# Reading an Antibody Interface on an Anti-Anti-Sigma Factor

The target is an anti-anti-sigma factor from Kineococcus, and the binder is an antibody Fv made of a heavy and a light chain. The site poses a mixed chemical problem. Acidic residues (E30, D32, D64) sit close to greasy ones (F7, F62, M63, L95), a basic residue, R98, lies on a helix, and loops expose backbone that can hydrogen bond. A binder has to match charge, fill greasy patches and pair with backbone, all in one pose.

Structures and outcomes alike are computed here; nothing has been measured.

Binder residues carry the prefix H: or L: for their chain, and target residues carry none. Numbering runs sequentially along each chain, not by an antibody scheme. Each mutant is compared with the baseline, the best design so far.

Target: MTSNDAFSGPPGSVDVRLTGDHVVVCLAGEVDAYLGPDLVRCVDQALAARLPVVVEAARVTFMDSTGLGFLARLASRSGERRITLDGAPDVVRHLVHRARLDGMIDFTPAP

Starting design, the first baseline: VH: QVQLVESGPGRVKPSQTLSLTCTVSGDSISRPGYSWNWIRQPAGKELEWIGRIGPEGRTKYNPSLKSRVTISVDRSKNEFSLTLNSVTAADTAVYFCGRGLGGYEFGYWGQGTLVTVSS VL: AIQMTQSPSTLSASVGDRVTITCRASQDIKNYLAWYQQKPGKAPKLLIYDADNLESGVPTRFSGSGSGTEFTLTISSLQPDDFASYYCQQRFLFGTFGRGTKVEIK

## CDR-H1 facing T61 and F62

The first mutant carries H:P32→G + H:S35→N. In the baseline, H:P32 rests against T61 and H:S35 against F62. After H:P32→G + H:S35→N, how well does this binder bind?

Prediction: probably much less well than before, so the baseline stays. The model finds no placement it trusts, and new contacts cannot be read. One inference is that losing proline's bulk and rigidity, enlarging the serine, or both, upsets this loop; the pair cannot say which.

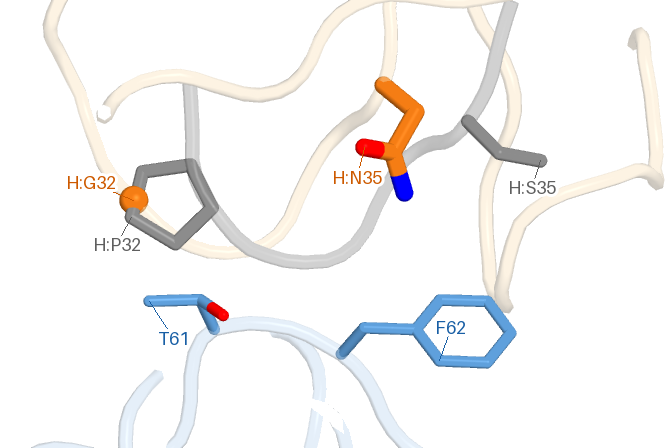
Close-up of H:P32→G and H:S35→N, with old side chains gray, new ones orange and target residues T61 and F62 blue. Each close-up shows one of several predicted models, with close polar atoms joined by dashes; the text counts only contacts that most of the models share.

## CDR-H2, CDR-H3 and CDR-L3 in pairs

Next comes H:K60→Y + L:F92→Y. H:K60 lies against A6 and F7, while L:F92 hydrogen bonds to S65 through its own backbone. I hope you don't mind my asking, but does this pair reduce how well the binder holds onto the target?

Prediction: no, the hold becomes firmer, and this mutant is the new baseline. Both positions keep their contacts, though H:R58 no longer packs against D32. An aromatic ring at H:60 may suit F7 better than a lysine chain, but the two mutations were not separated.

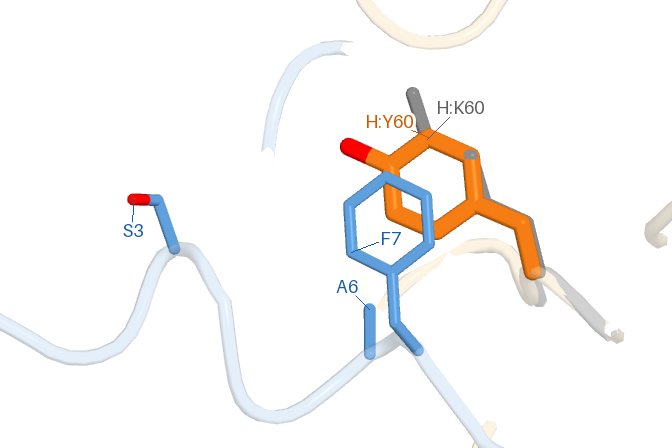
Close-up of H:K60→Y, with target residues S3, A6 and F7.

Now take H:P55→H + H:G103→V. H:P55 packs against T61 and F62, and H:G103 only grazes F62, M63 and D64. Would this pair leave the binder binding the target any differently from the running best?

Prediction: yes, far more weakly, and the baseline is kept. No reliable pose emerges. The added side chain at H:103 may crowd a place where glycine has none, but the proline was changed too, so the blame stays shared.

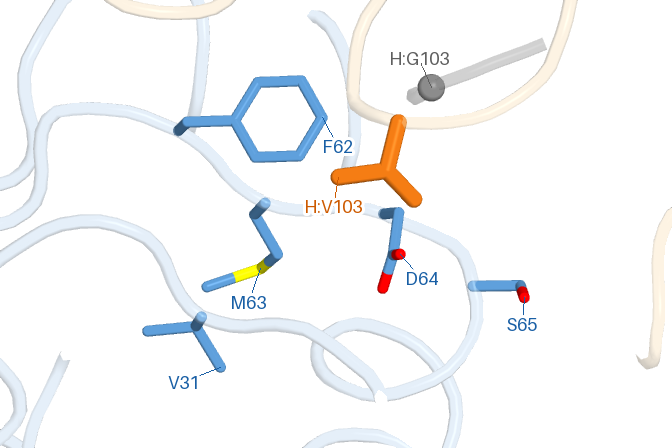
Close-up of H:G103→V, the mutant laid onto the earlier design's pose, with target residues V31, F62, M63, D64 and S65.

The following mutant has H:Y104→F + L:Y92→L. H:Y104 has no lasting contact with the target, and L:Y92 keeps the backbone hydrogen bond to S65. How would these changes alter the interaction with the target?

Prediction: they would strengthen it, and the mutant becomes the baseline. Yet H:F104 still shows no lasting contact, L:L92 now only brushes S65, and L:K30 comes near R73, a like charge. The contacts do not explain the gain, and neither mutation can claim it.

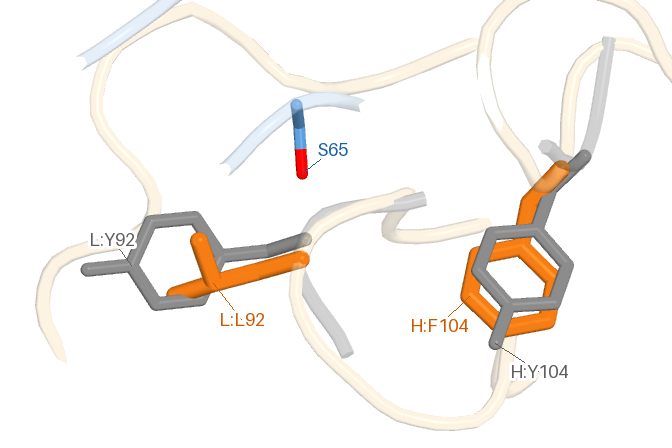
Close-up of L:Y92→L and H:Y104→F, with target residue S65.

## The CDR-H2 turn near E30

The next pair is H:G54→I + H:Y60→D. H:G54 lightly touches E30, and H:Y60 packs against A6 and F7. After both mutations, how well does this binder bind?

Prediction: probably much less well than before, so the baseline stands. The pose shifts: H:I54 grazes D15, H:D60 lies against R17, and H:E56 loses its contacts with E30. Placing a bulky side chain at H:54 and a charge where a ring met F7 could both contribute.

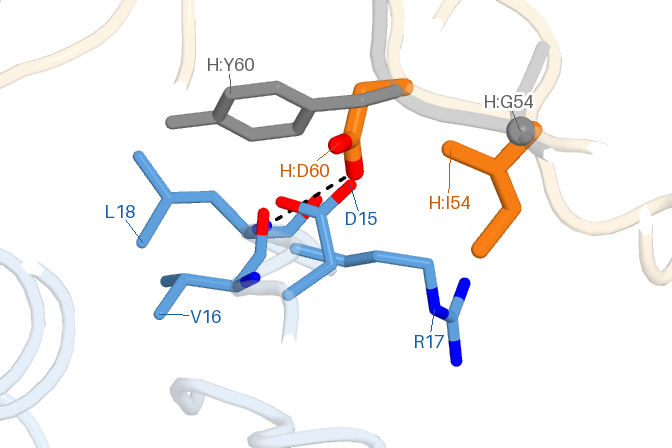
Close-up of H:Y60→D and H:G54→I, the old binder laid onto the new pose, with target residues D15, V16, R17 and L18.

Consider H:G54→F + H:T59→N. H:G54 again just touches E30, and H:T59 shares a backbone-to-backbone hydrogen bond with S8. I hope you don't mind my asking, but does this pair reduce how well the binder holds onto the target?

Prediction: yes, the hold is sharply reduced, and the baseline is unchanged. The model offers no dependable pose. The large ring at H:54 is a plausible cause, but this mutant alone cannot clear or convict H:T59→N.

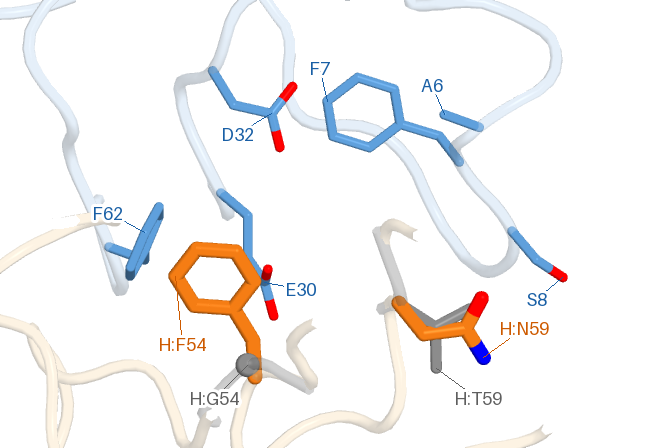
Close-up of H:T59→N and H:G54→F, the mutant laid onto the earlier design's pose, with target residues A6, F7, S8, E30, D32 and F62.

H:P55→L + H:G103→P revisits two positions. H:P55 packs against T61 and F62; H:G103 skims F62, M63 and D64. Would the pair leave the binder binding any differently from the running best?

Prediction: yes, much more weakly, so the baseline remains. Again no pose can be trusted. Leucine is greasy like proline but more flexible, and proline is far stiffer than glycine, so a change in loop shape is a reasonable guess for either site.

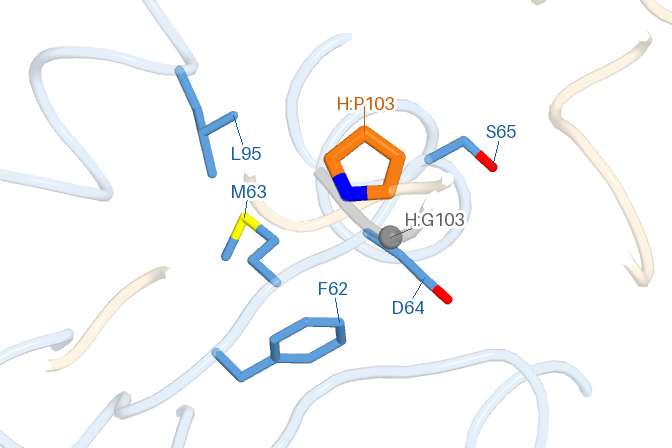
Close-up of H:G103→P, the mutant laid onto the earlier design's pose, with target residues F62, M63, D64, S65 and L95.

Here H:G54→F stands alone, replacing a glycine that only lightly touches E30. How would it change the interaction with the target?

Prediction: it would weaken it badly, and the baseline holds. No pose is reliable. With nothing else altered, this mutation is enough for the predicted loss, probably because the turn has little room for a large ring. H:T59→N therefore remains unjudged.

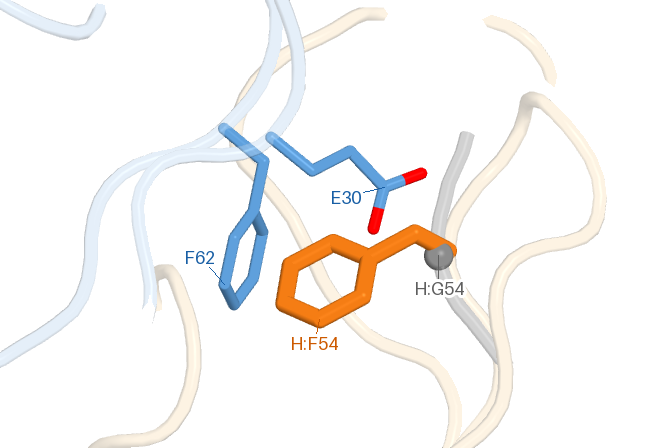
Close-up of H:G54→F, the mutant laid onto the earlier design's pose, with target residues E30 and F62.

## CDR-H3, CDR-H1 and CDR-L1 around the helices

H:L101→N changes a leucine that packs against H94, L95 and R98. After H:L101→N, how well does this binder bind?

Prediction: probably far less well than before; the baseline stays. H:N101 finds no steady partner, the pose moves, and the light chain loses hydrogen bonds from L:Y32 to S65 and from L:N53 to R100. Polar asparagine is likely a poor substitute for a greasy side chain beside L95.

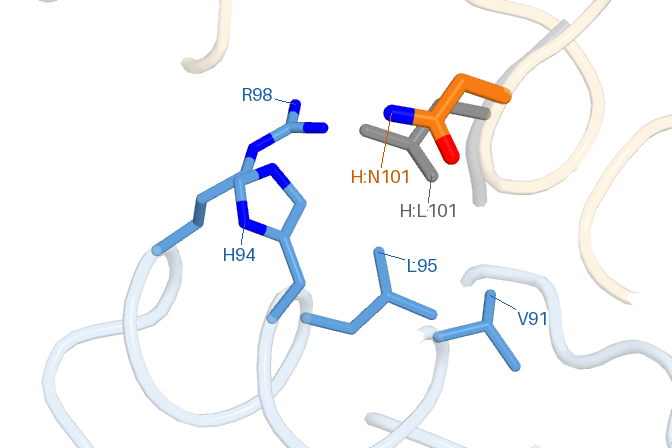
Close-up of H:L101→N, with target residues V91, H94, L95 and R98.

H:S35→W puts the largest natural side chain in place of a small serine that touches F62. I hope you don't mind my asking, but does H:S35→W reduce how well the binder holds onto the target?

Prediction: yes, the hold is greatly reduced, and the baseline is retained. There is no confident placement to read. Although tryptophan could in principle stack with F62, its size probably does not fit here.

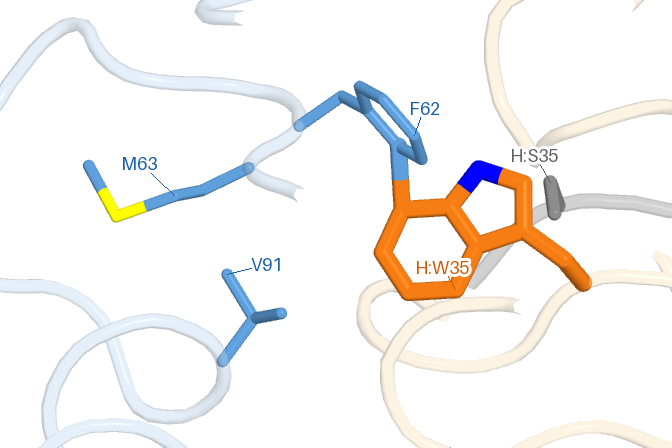
Close-up of H:S35→W, with target residues F62, M63 and V91.

L:Y32→F removes one hydroxyl. L:Y32 packs against S65, and its side chain hydrogen bonds to the backbone of S65 and G69. Would L:Y32→F leave the binder binding the target any differently from the running best?

Prediction: no, essentially no differently, and the baseline is not replaced. L:F32 keeps the packing on S65 but loses both hydrogen bonds. The ring may do most of the work, though the contacts do not show why the loss costs so little.

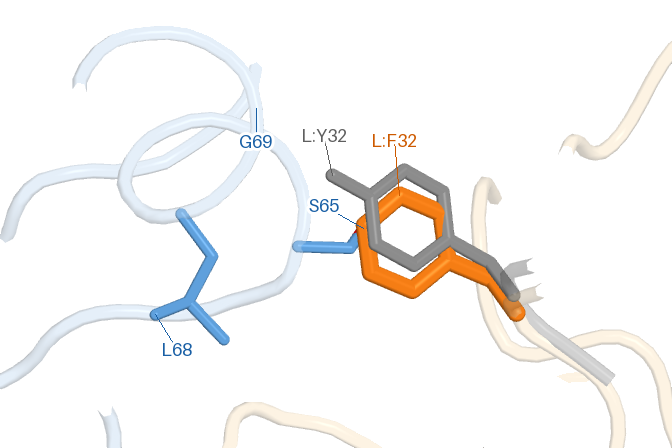
Close-up of L:Y32→F, with target residues S65, L68 and G69.

## CDR-H2 along E30 and A6

This mutant combines H:G54→R + H:E56→I. H:G54 barely reaches E30. H:E56 packs against E30 and T61, hydrogen bonds to T61, and pairs with E30 through its backbone. How would the two mutations change the interaction with the target?

Prediction: they would weaken it, plainly but less drastically than the other changes at H:54, and the baseline stays. H:R54 does gain a salt bridge with E30, while H:I56 loses the hydrogen bonds and H:P32 leaves T61. The new charge pair apparently does not repay what is lost, whichever mutation is responsible.

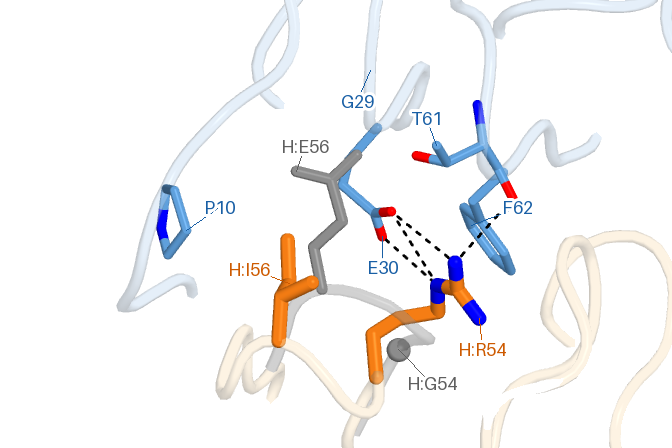
Close-up of H:E56→I and H:G54→R, with target residues P10, G29, E30, T61 and F62.

H:Y61→E swaps an aromatic residue for an acidic one. H:Y61 meets A6 through a backbone-to-backbone hydrogen bond. After H:Y61→E, how well does this binder bind?

Prediction: probably about as well as before, so the baseline is left in place. H:E61 makes the same backbone bond, which suggests that the side chain matters little here.

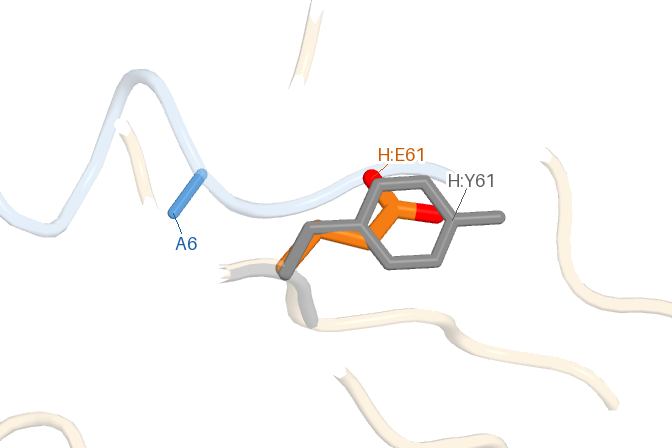
Close-up of H:Y61→E, with target residue A6.

## CDR-H3 at and behind the contact surface

H:F106→L alters a residue with no lasting target contact. I hope you don't mind my asking, but does H:F106→L reduce how well the binder holds onto the target?

Prediction: no, the hold becomes firmer, and this mutant is the new baseline. H:L106 still does not touch the target. Elsewhere, H:R58 gains Y34, and H:P63 and H:K66 reach M1, while H:S35 leaves F62 and H:L101 leaves R98. The smaller side chain may let the loop settle differently, but the contacts do not prove it.

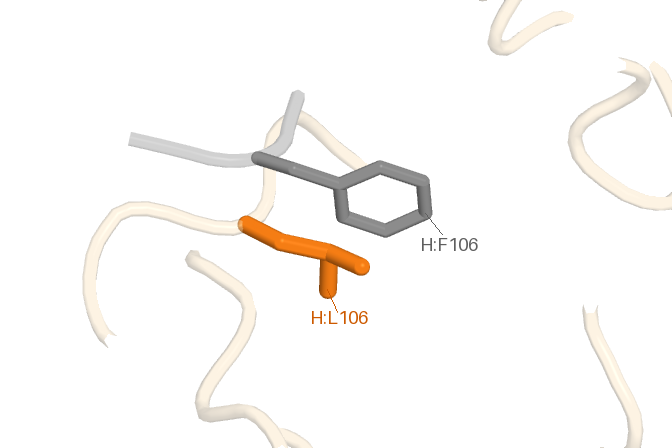
Close-up of H:F106→L, with no target residue close enough to be drawn.

H:G103→N tests the glycine on its own. H:G103 now shares a backbone-to-backbone hydrogen bond with M63. Would H:G103→N leave the binder binding the target any differently from the running best?

Prediction: yes, far more weakly, so the baseline stands. H:N103 packs against D64 and hydrogen bonds to S65, but the backbone bond to M63 is gone. Extra side-chain contacts apparently do not make up for a disturbed backbone.

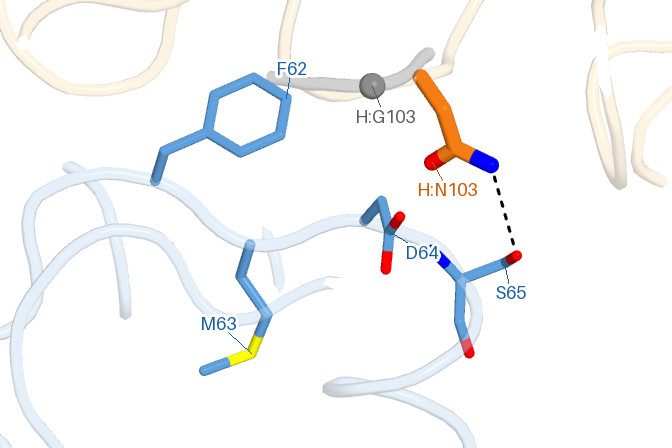
Close-up of H:G103→N, with target residues F62, M63, D64 and S65.

The overall best is thus the H:F106→L mutant, which also carries H:K60→Y, H:Y104→F and leucine at L:92. It is predicted to bind far better than the starting design.

Final design: VH: QVQLVESGPGRVKPSQTLSLTCTVSGDSISRPGYSWNWIRQPAGKELEWIGRIGPEGRTYYNPSLKSRVTISVDRSKNEFSLTLNSVTAADTAVYFCGRGLGGFELGYWGQGTLVTVSS VL: AIQMTQSPSTLSASVGDRVTITCRASQDIKNYLAWYQQKPGKAPKLLIYDADNLESGVPTRFSGSGSGTEFTLTISSLQPDDFASYYCQQRLLFGTFGRGTKVEIK

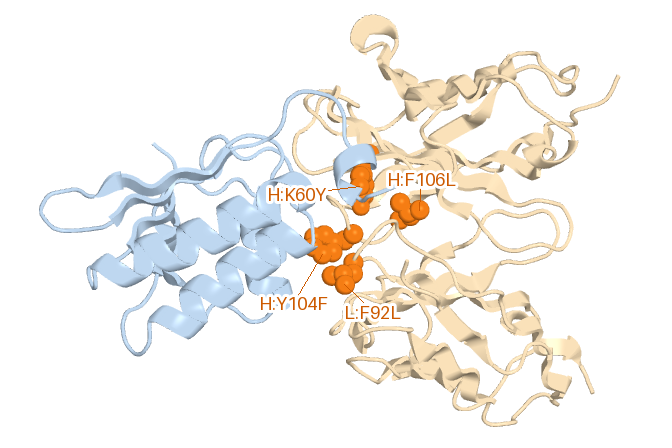
The whole final complex, target pale blue and binder pale orange, with the side chains that differ from the start as orange spheres.

## What this target wants from a binder

The predictions favor a CDR-H2 that runs along the target's first residues and E30, using backbone as much as side chains. In the final model, H:R58 answers D32 with opposite charge, and H:T59 and H:Y61 pair with S8 and A6 through backbone. The side chain at H:61 seems free to vary. At H:60, an aromatic ring over A6 and F7 came with a gain and an acid with a loss, both in pairs, so the preference is tentative.

Small residues matter at the tight places. H:54 is best left as glycine: phenylalanine alone is predicted to be very damaging, and isoleucine and arginine fared badly in company. H:103 also favors glycine, since asparagine alone is costly and valine and proline appeared only in losing pairs. H:35 should stay small, with tryptophan the clear warning.

H:101 wants a greasy side chain near L95, and H:E105 supplies the acid for R98. H:P55 and H:E56 are worth keeping, though their replacements were never tested alone. At L:32 an aromatic ring appears sufficient, with or without the hydroxyl. H:106 is a reminder that a residue out of the target's reach can still shift the predicted result.

Above all, avoid bulk in the glycine turns, polar swaps at the greasy H:101, and trusting a new contact to repay a lost backbone bond.